A minibinder against phosphonopyruvate decarboxylase

An arginine stands at one side of a largely helical, nonpolar site on phosphonopyruvate decarboxylase from Alphaproteobacteria, offering a binder both a charged tip and a hydrocarbon stem.

The target sequence is: MIIDRDAALSALIPHVAERDIVVAVYQSCFDWLQLNPRDLNYVAVGAMGQASSHGLGLALANPDRRVIILDGDGSLLMNLGALVTIANAGVTNLYHFLAANRVYEVNGAHPLPGADRVDFVGFARSAGYAGSQSFGELDLFTEALPYILAAPGPQFVSMEVRPGQSYPRDYDYIHSAQARQTFRAALNRG

The starting binder, of 86 residues, is: GVDFSDVDVDELSDEEVEELGFIAENMQFGPFFKDEEEPIDLFSVKQKKNLLKPLVGNPEILKELQNDEELFEEFEEKVEEVLKKR

Predicted starting complex, target first:
């Protein structure tokens, strides 16, 4: 069972509050910027392996806001130790979503060896996350979302996905000082 | 080393919070916001205090998440300066 990535991200949109911070890595970032444009999107440009670390810093600095991380399996695999750090940081406002690409291709290759076999849910659970779950069906994922996002964090959610619809990739924007200044202004507005 | 347990963030002046918080913020975000003309400054004084409290109370978080050894050494030196003035 597998979910289209853009359908999973679309299901999340109604649950993202105005004051929530969303942290996204490249592939989820481009999809998310088109699906839910908003000033409190933190674009984790060039942050392979660092989306979870940046999300933790934002959650520590902003305990009155939820921080939602849209991570990738290759990115997280490059920094698995961050799961232990997050679990022991004492944050309750961090919600860590992983786009787990479980599609096996006859003519395709995974970005990193073994990424399709890693039990990320098991890693997060063993690291000490308050909750850790996996979803391969859109309806079950959608039904669970309000309960997950209402529970104290850190919550880990693996979304078993395949690439969905293709979206424009605005590399100039995500590398821009303007993107960072827009986020900073929104963060300081209140 | 430096004994971070001696730091009471609530007793720091706003200037001390700005200085320590600026370094801590740049350790967290510097590689991805670095601009040749402008340093990272995302957080208010209040947000810098919020960031510093868990970091000084659990320095393993700071050490394990940082990707910039030079900034970590600068942070340690600044903490040492603040503590010596007490």
């Amino acid at each position: 069972m597998i979910i289209d990535r853009d359908a999973a991200l679309s299901a999340l949109i109604p649950h993202v509050a105005e004051r929530d911070i969303v942290v996204a890595v490249y592939q989820s970032c481009f999809d998310w910027l088109q699906l839910n444009p908003r000033d409190l999107n933190y674009v984790a440009v060039g942050a392979m392996g660092q989306a979870s670390s940046h999300g933790l810093g934002l959650a520590l600095a902003n305990p009155d806001r939820r921080v939602i991380i849209l991570d990738g399996d290759g990115s997280l695999l490059m920094n698995l130790g961050a799961l232990v750090t997050i679990a022991n940081a004492g944050v309750t406002n961090l919600y860590h979503f992983l786009a787990a690409n479980r599609v096996y291709e006859v003519n395709g290759a995974h970005p990193l060896p073994g990424a399709d076999r890693v039990d990320f849910v098991g890693f997060a659970r063993s690291a000490g996350y308050a909750g850790s779950q996996s979803f391969g069906e859109l309806d079950l994922f959608t039904e669970a979302l309000p309960y997950i996002l209402a529970a104290p964090g850190p919550q880990f959610v693996s979304m078993e996905v395949r690439p969905g619809q293709s979206y424009p990739r605005d590399y100039d924007y995500i590398h821009s000082a303007q993107a960072r200044q827009t986020f900073r202004a929104a963060l300081n507005r209140g | 080393g430096v004994d971070f347990s001696d730091v009471d963030v609530d007793e720091l002046s706003d200037e001390e919070v700005e200085e320590l918080g600026f370094i801590a913020e740049n350790m967290q975000f510097g590689p991805f916001f670095k601009d040749e003309e402008e340093p990272i400054d995302l957080f208010s004084v209040k947000q810098k205090k919020n960031l510093l409290k868990p970091l000084v109370g659990n320095p393993e978080i700071l050490k394990e998440l940082q990707n910039d050894e030079e900034l970590f050494e600068e942070f340690e030196e600044k903490v040492e300066e603040v503590l010596k003035k007490r």

All structures and binding changes here are computed, and none is confirmed by measurement. Each variant is built on and compared with the template, the best design so far. Substituted residues are always the binder's, and the partners they touch are the target's.

The first variant changes Phe33 to Tyr, Asp35 to Glu and Phe43 to Val, all in loops. Phe33 lies against Tyr42 and Arg180, Phe43 against Leu58, Ala61 and Leu187, and Asp35 has no lasting partner. Predicted binding drops. Tyr33 and Glu35 hold no contact and Val43 only grazes Leu187, so lost nonpolar packing is the likely cause.

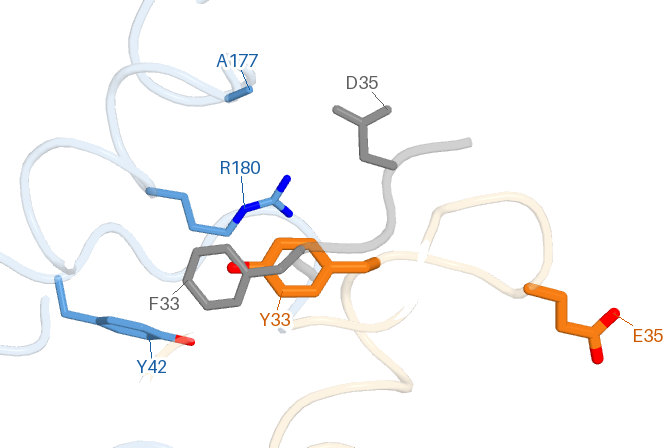
Phe33 to Tyr and Asp35 to Glu, with old side chains gray, new ones orange, and target Tyr42, Ala177 and Arg180 blue. Each close-up shows one of several predicted models, with close polar atoms joined by dashes; the description keeps to bonds found in a majority of the models.

Glu38 to Arg, outside the interface, is paired with Phe43 to Leu, at the patch around Ala61. The computed effect is neutral, and the template stays. Arg38 finds no partner and Leu43 keeps only Ala61, though gains elsewhere, such as binder Leu42 reaching Phe183, may compensate.

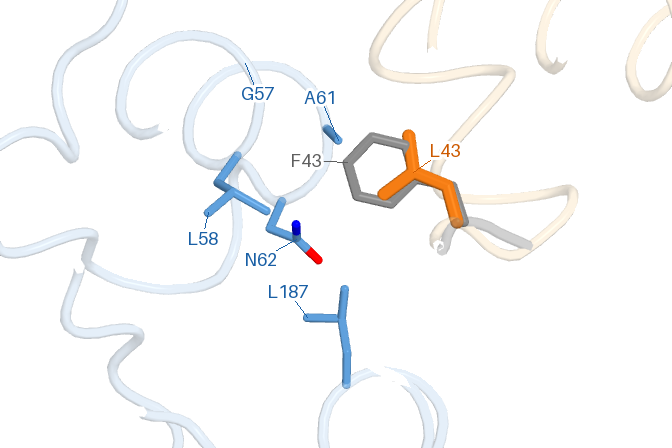
Phe43 to Leu, with target Leu58, Ala61 and Leu187.

Next, Asp35 to Glu accompanies Gln47 to Ile and Asn67 to Leu, replacing amides that hydrogen-bond to Asn62 and Gln50 respectively. The predicted outcome is a large loss of binding. No reliable complex emerges, perhaps because hydrocarbon side chains cannot supply those bonds.

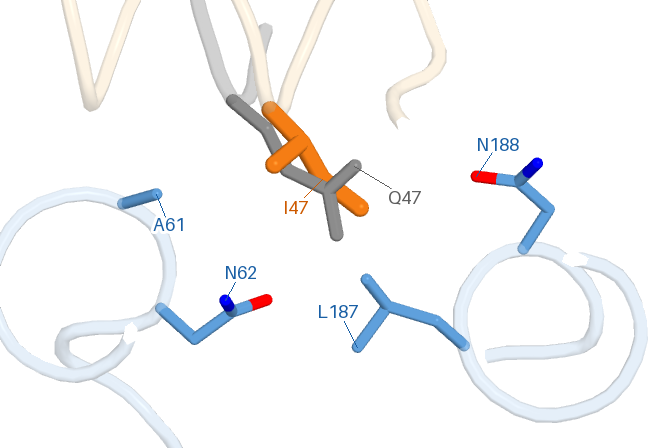
Gln47 to Ile, with target Asn62 and Leu187.

Another variant combines Phe29 to Lys, Asn50 to His and Leu65 to Ile. Phe29 sits among Tyr42, His54, Gly57 and Leu58; Asn50 hydrogen-bonds to the Ala61 backbone and touches Pro63; Leu65 covers Ser53, Leu56 and Thr85. Modelled binding suffers badly. The binder cannot be placed with confidence, and a charge in the largely nonpolar seat of Phe29 is one plausible cause.

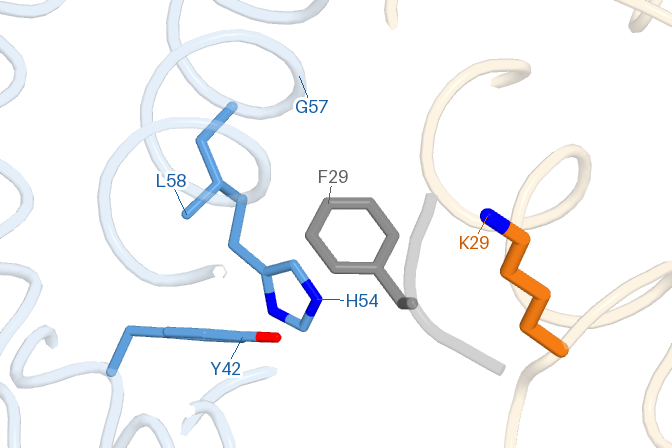
Phe29 to Lys, overlaid on the template's pose, with target Tyr42, His54 and Leu58.

Phe33 to Tyr, Phe43 to Trp and Pro54 to Glu alter contacts with Tyr42, the Ala61 patch and Leu60 respectively. The expected effect on affinity is strongly detrimental. The bound arrangement is uncertain; the larger ring may crowd its patch, and glutamate suits a leucine neighbor poorly.

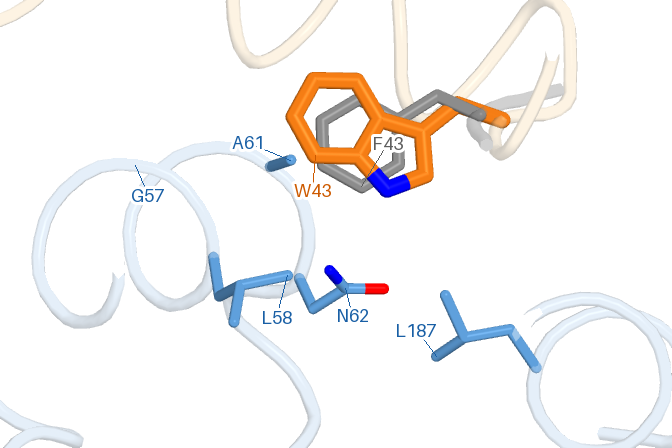
Phe43 to Trp, with target Leu58, Ala61 and Leu187.

Asp41 to Gln comes with Leu51 to Lys. Asp41 holds Arg184 through a salt bridge and a backbone hydrogen bond, while Leu51 rests on Leu60 and Ala61. This variant is predicted to bind far less strongly than the template. It finds no dependable position, possibly because it loses an ion pair and brings charge onto nonpolar surface.

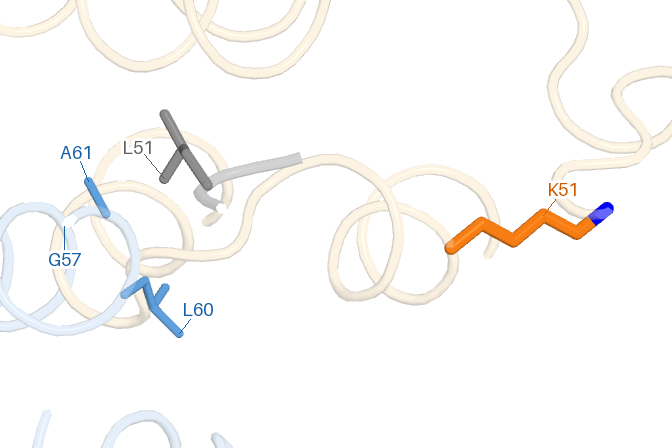
Leu51 to Lys, overlaid on the template's pose, with target Leu60 and Ala61.

Asn50 to Phe and Pro54 to Met change the second helix where it meets Leu60, Ala61 and Pro63. Predicted binding falls sharply. No trustworthy contacts can be read, but phenylalanine cannot make the asparagine's hydrogen bond, which may matter.

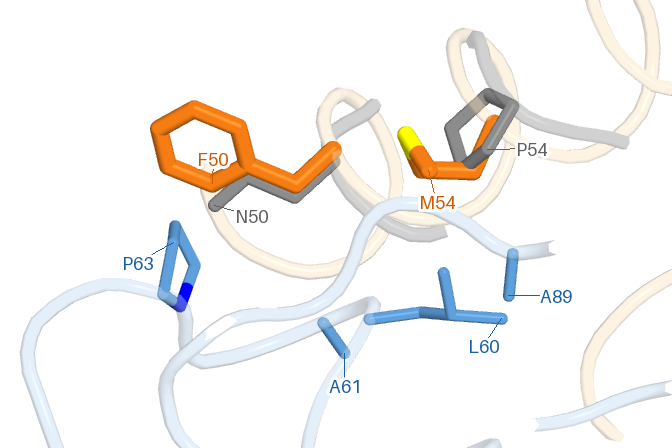
Asn50 to Phe and Pro54 to Met, with target Leu60, Ala61 and Pro63.

Phe33 to Gln, Asp41 to Gly and Leu42 to Val alter the loop facing Tyr42, Arg180 and Arg184. The computed verdict is unfavorable. Gln33 keeps Arg180 and Val42 keeps Arg184, but Gly41 lets go. The binder shifts, and new hydrogen bonds from its Glu64 apparently fail to repay thinner packing by its Phe29, Phe32 and Phe43.

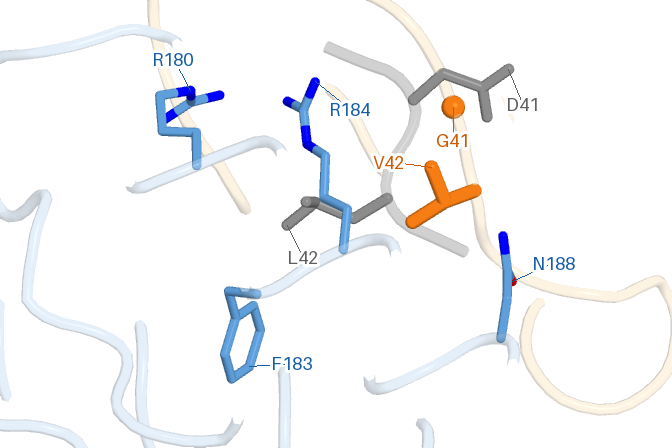
Leu42 to Val and Asp41 to Gly, with target Phe183 and Arg184.

Phe43 to Tyr and Asn50 to Val replace two residues that share Ala61. The modelled outcome is a large loss of binding. The complex is poorly defined; an added hydroxyl on a nonpolar patch or a missing amide could be responsible.

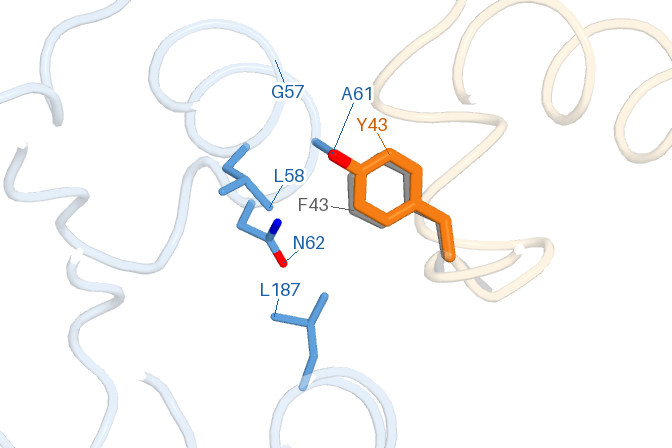
Phe43 to Tyr, with target Leu58, Ala61 and Leu187.

Asp6 to Glu, Phe32 to Gln and Leu42 to Met follow. Asp6 has no lasting partner, Phe32 touches Ala47, Gln50 and His54, and Leu42 touches Arg184. Predicted binding improves, and this variant becomes the template. Gln32 hydrogen-bonds to His54, Met42 spans target Tyr42, Phe183 and Arg184, and binder Asn58 bonds to the Asn88 backbone. Together these seem to outweigh looser packing by the third helix.

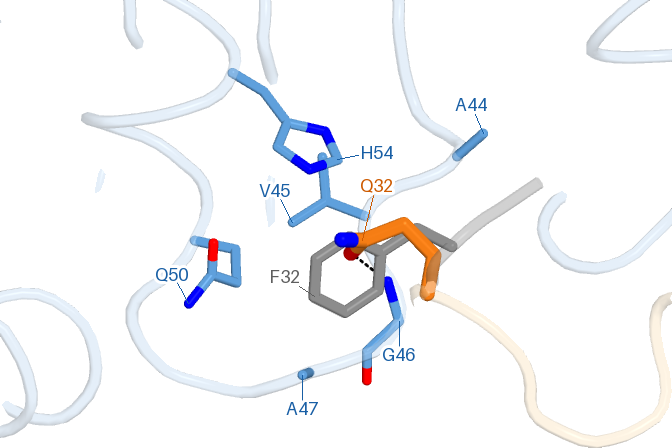
Phe32 to Gln, with target Ala47, Gln50 and His54.

In the first helix, Phe22 to Leu joins Gln28 to Leu. Phe22 makes no lasting contact, while Gln28 now bonds to the Ser53 backbone and touches Gly57. The expected effect on affinity is beneficial, and both substitutions are carried forward. Leu22 has no partner and Leu28 merely brushes His54, so the gain may be indirect: binder Leu65 settles onto Ser53, Leu56 and Thr85, although the Asn58 bond lapses.

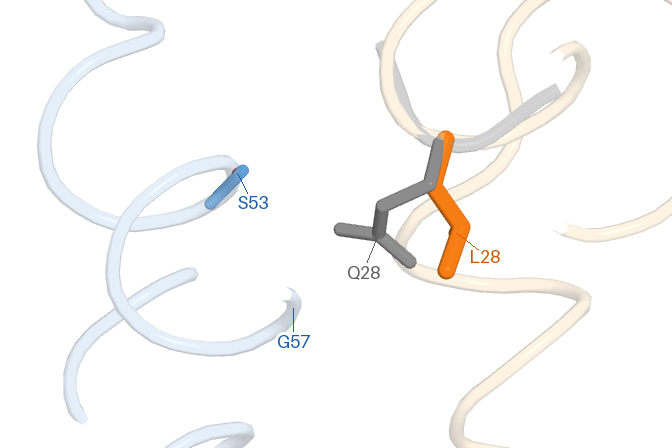
Gln28 to Leu, with target Ser53 and Gly57.

Leu28 to Gln, Asp41 to Phe and Leu65 to Ile alter the light touch on His54, the link to Arg184 and the packing around Leu56. The variant is predicted to bind much less strongly than the template. Gln28 recovers its contacts, but Phe41 scarcely reaches Arg184 and Ile65 disengages. Either loss could contribute, and isoleucine's shape need not be at fault, since Leu65 also sits loosely in the previous template, which has Gln28.

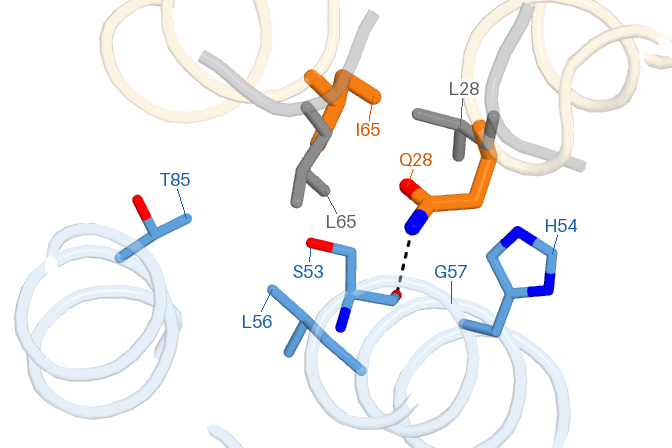
Leu65 to Ile and Leu28 to Gln, with target Ser53, Leu56 and Thr85.

Met42 to Ala and Asn50 to Gln replace residues lying on Phe183 and Arg184, and on Ala61 and Pro63. Computed binding drops steeply. Ala42 keeps Arg184 and adds a backbone hydrogen bond there, but loses Phe183. Gln50 retains the packing without the bond to Ala61, suggesting that one extra methylene misplaces the amide.

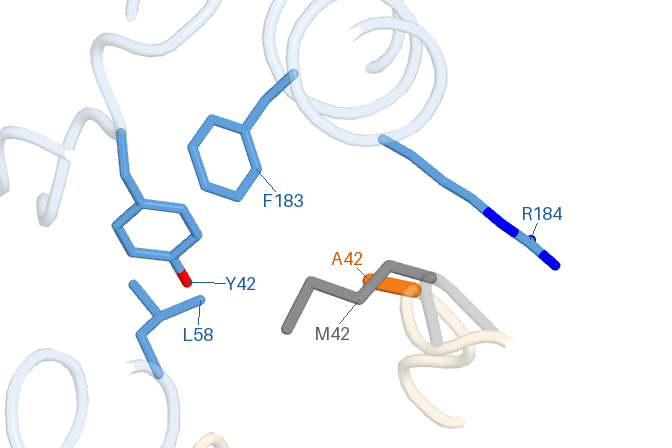
Met42 to Ala, with target Phe183 and Arg184.

Ser44 to Gln, Asn50 to Trp and Leu51 to Phe come together. Ser44 skims Asn188, and the other two cover Leu60, Ala61 and Pro63. The prediction is strongly unfavorable. No convincing complex forms, perhaps because large rings cannot fit where the second helix approaches the target backbone.

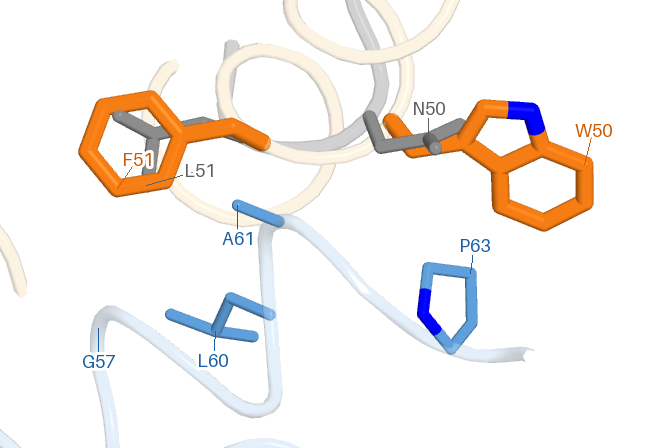
Asn50 to Trp and Leu51 to Phe, overlaid on the template's pose, with target Leu60, Ala61 and Pro63.

Pro54 to Gly, Ile61 to Val and Glu64 to Lys alter contacts with Leu60 and Ala89 and a hydrogen bond to Thr85. The predicted outcome is a gain in binding, and all three enter the template. Gly54 hardly meets Leu60, but Val61 touches both Thr85 and Ala89, Lys64 lies against Thr85, and binder Asn58 regains its bond to Asn88. The smaller residues may let this region seat more closely.

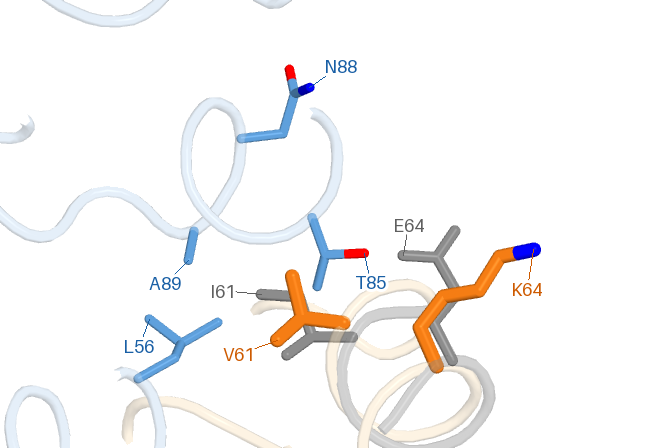
Ile61 to Val and Glu64 to Lys, with target Thr85, Asn88 and Ala89.

Asp41 to Leu and Leu51 to Lys replace the partners of Arg184 and of Leu60 and Ala61. Modelled binding suffers greatly. No reliable placement is found, as in the other variant with Lys51, which casts suspicion on that charge, though both variants also replace Asp41.

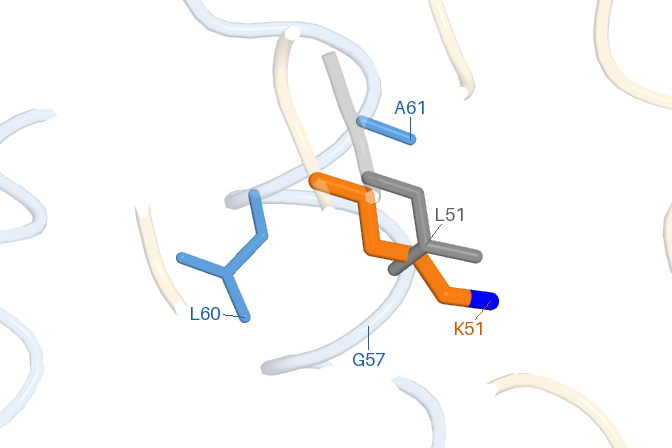
Leu51 to Lys, with target Gly57, Leu60 and Ala61.

The best design carries Asp6 to Glu, Phe22 to Leu, Gln28 to Leu, Phe32 to Gln, Leu42 to Met, Pro54 to Gly, Ile61 to Val and Glu64 to Lys. It is predicted to bind far better than the starting binder, through a confidently modelled interface.

Its sequence is: GVDFSEVDVDELSDEEVEELGLIAENMLFGPQFKDEEEPIDMFSVKQKKNLLKGLVGNPEVLKKLQNDEELFEEFEEKVEEVLKKR

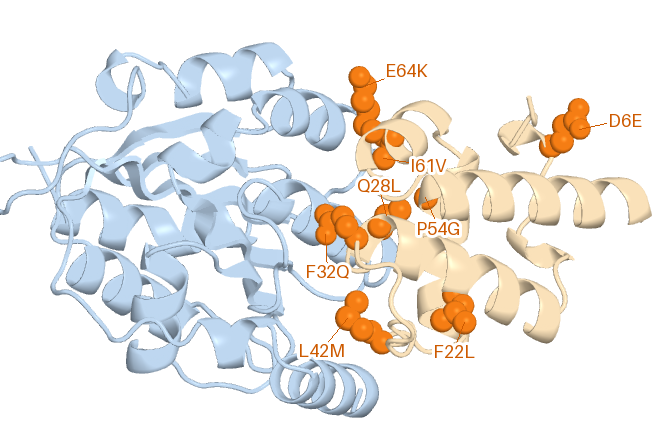
The whole final complex, target pale blue and binder pale orange, with side chains that differ from the start as orange spheres.

The predictions favor a nonpolar core of well-fitted side chains: binder Phe29 against Tyr42, His54, Gly57 and Leu58, Phe43 across Leu58, Ala61 and Leu187, Leu51 on Leu60 and Ala61, and Leu65 on Ser53, Leu56 and Thr85. At the margins they favor a long, flexible Met42 reaching Phe183 and a compact Val61 beside Thr85 and Ala89. Hydrogen bonds surround this core, from binder Asn50 and Asn58 to the backbones of Ala61 and Asn88, from Gln47 to Asn62, and from the Asp41 backbone to Arg184.

They disfavor variants with lysine at binder position 29 or 51, a larger ring or a valine at 43, or any tested replacement of Asp41, Gln47, Asn50 or Leu65. Because every substitution comes with others, these preferences are inferred from combinations. Overall, the predictions reward close fit and preserved hydrogen bonds more than added bulk.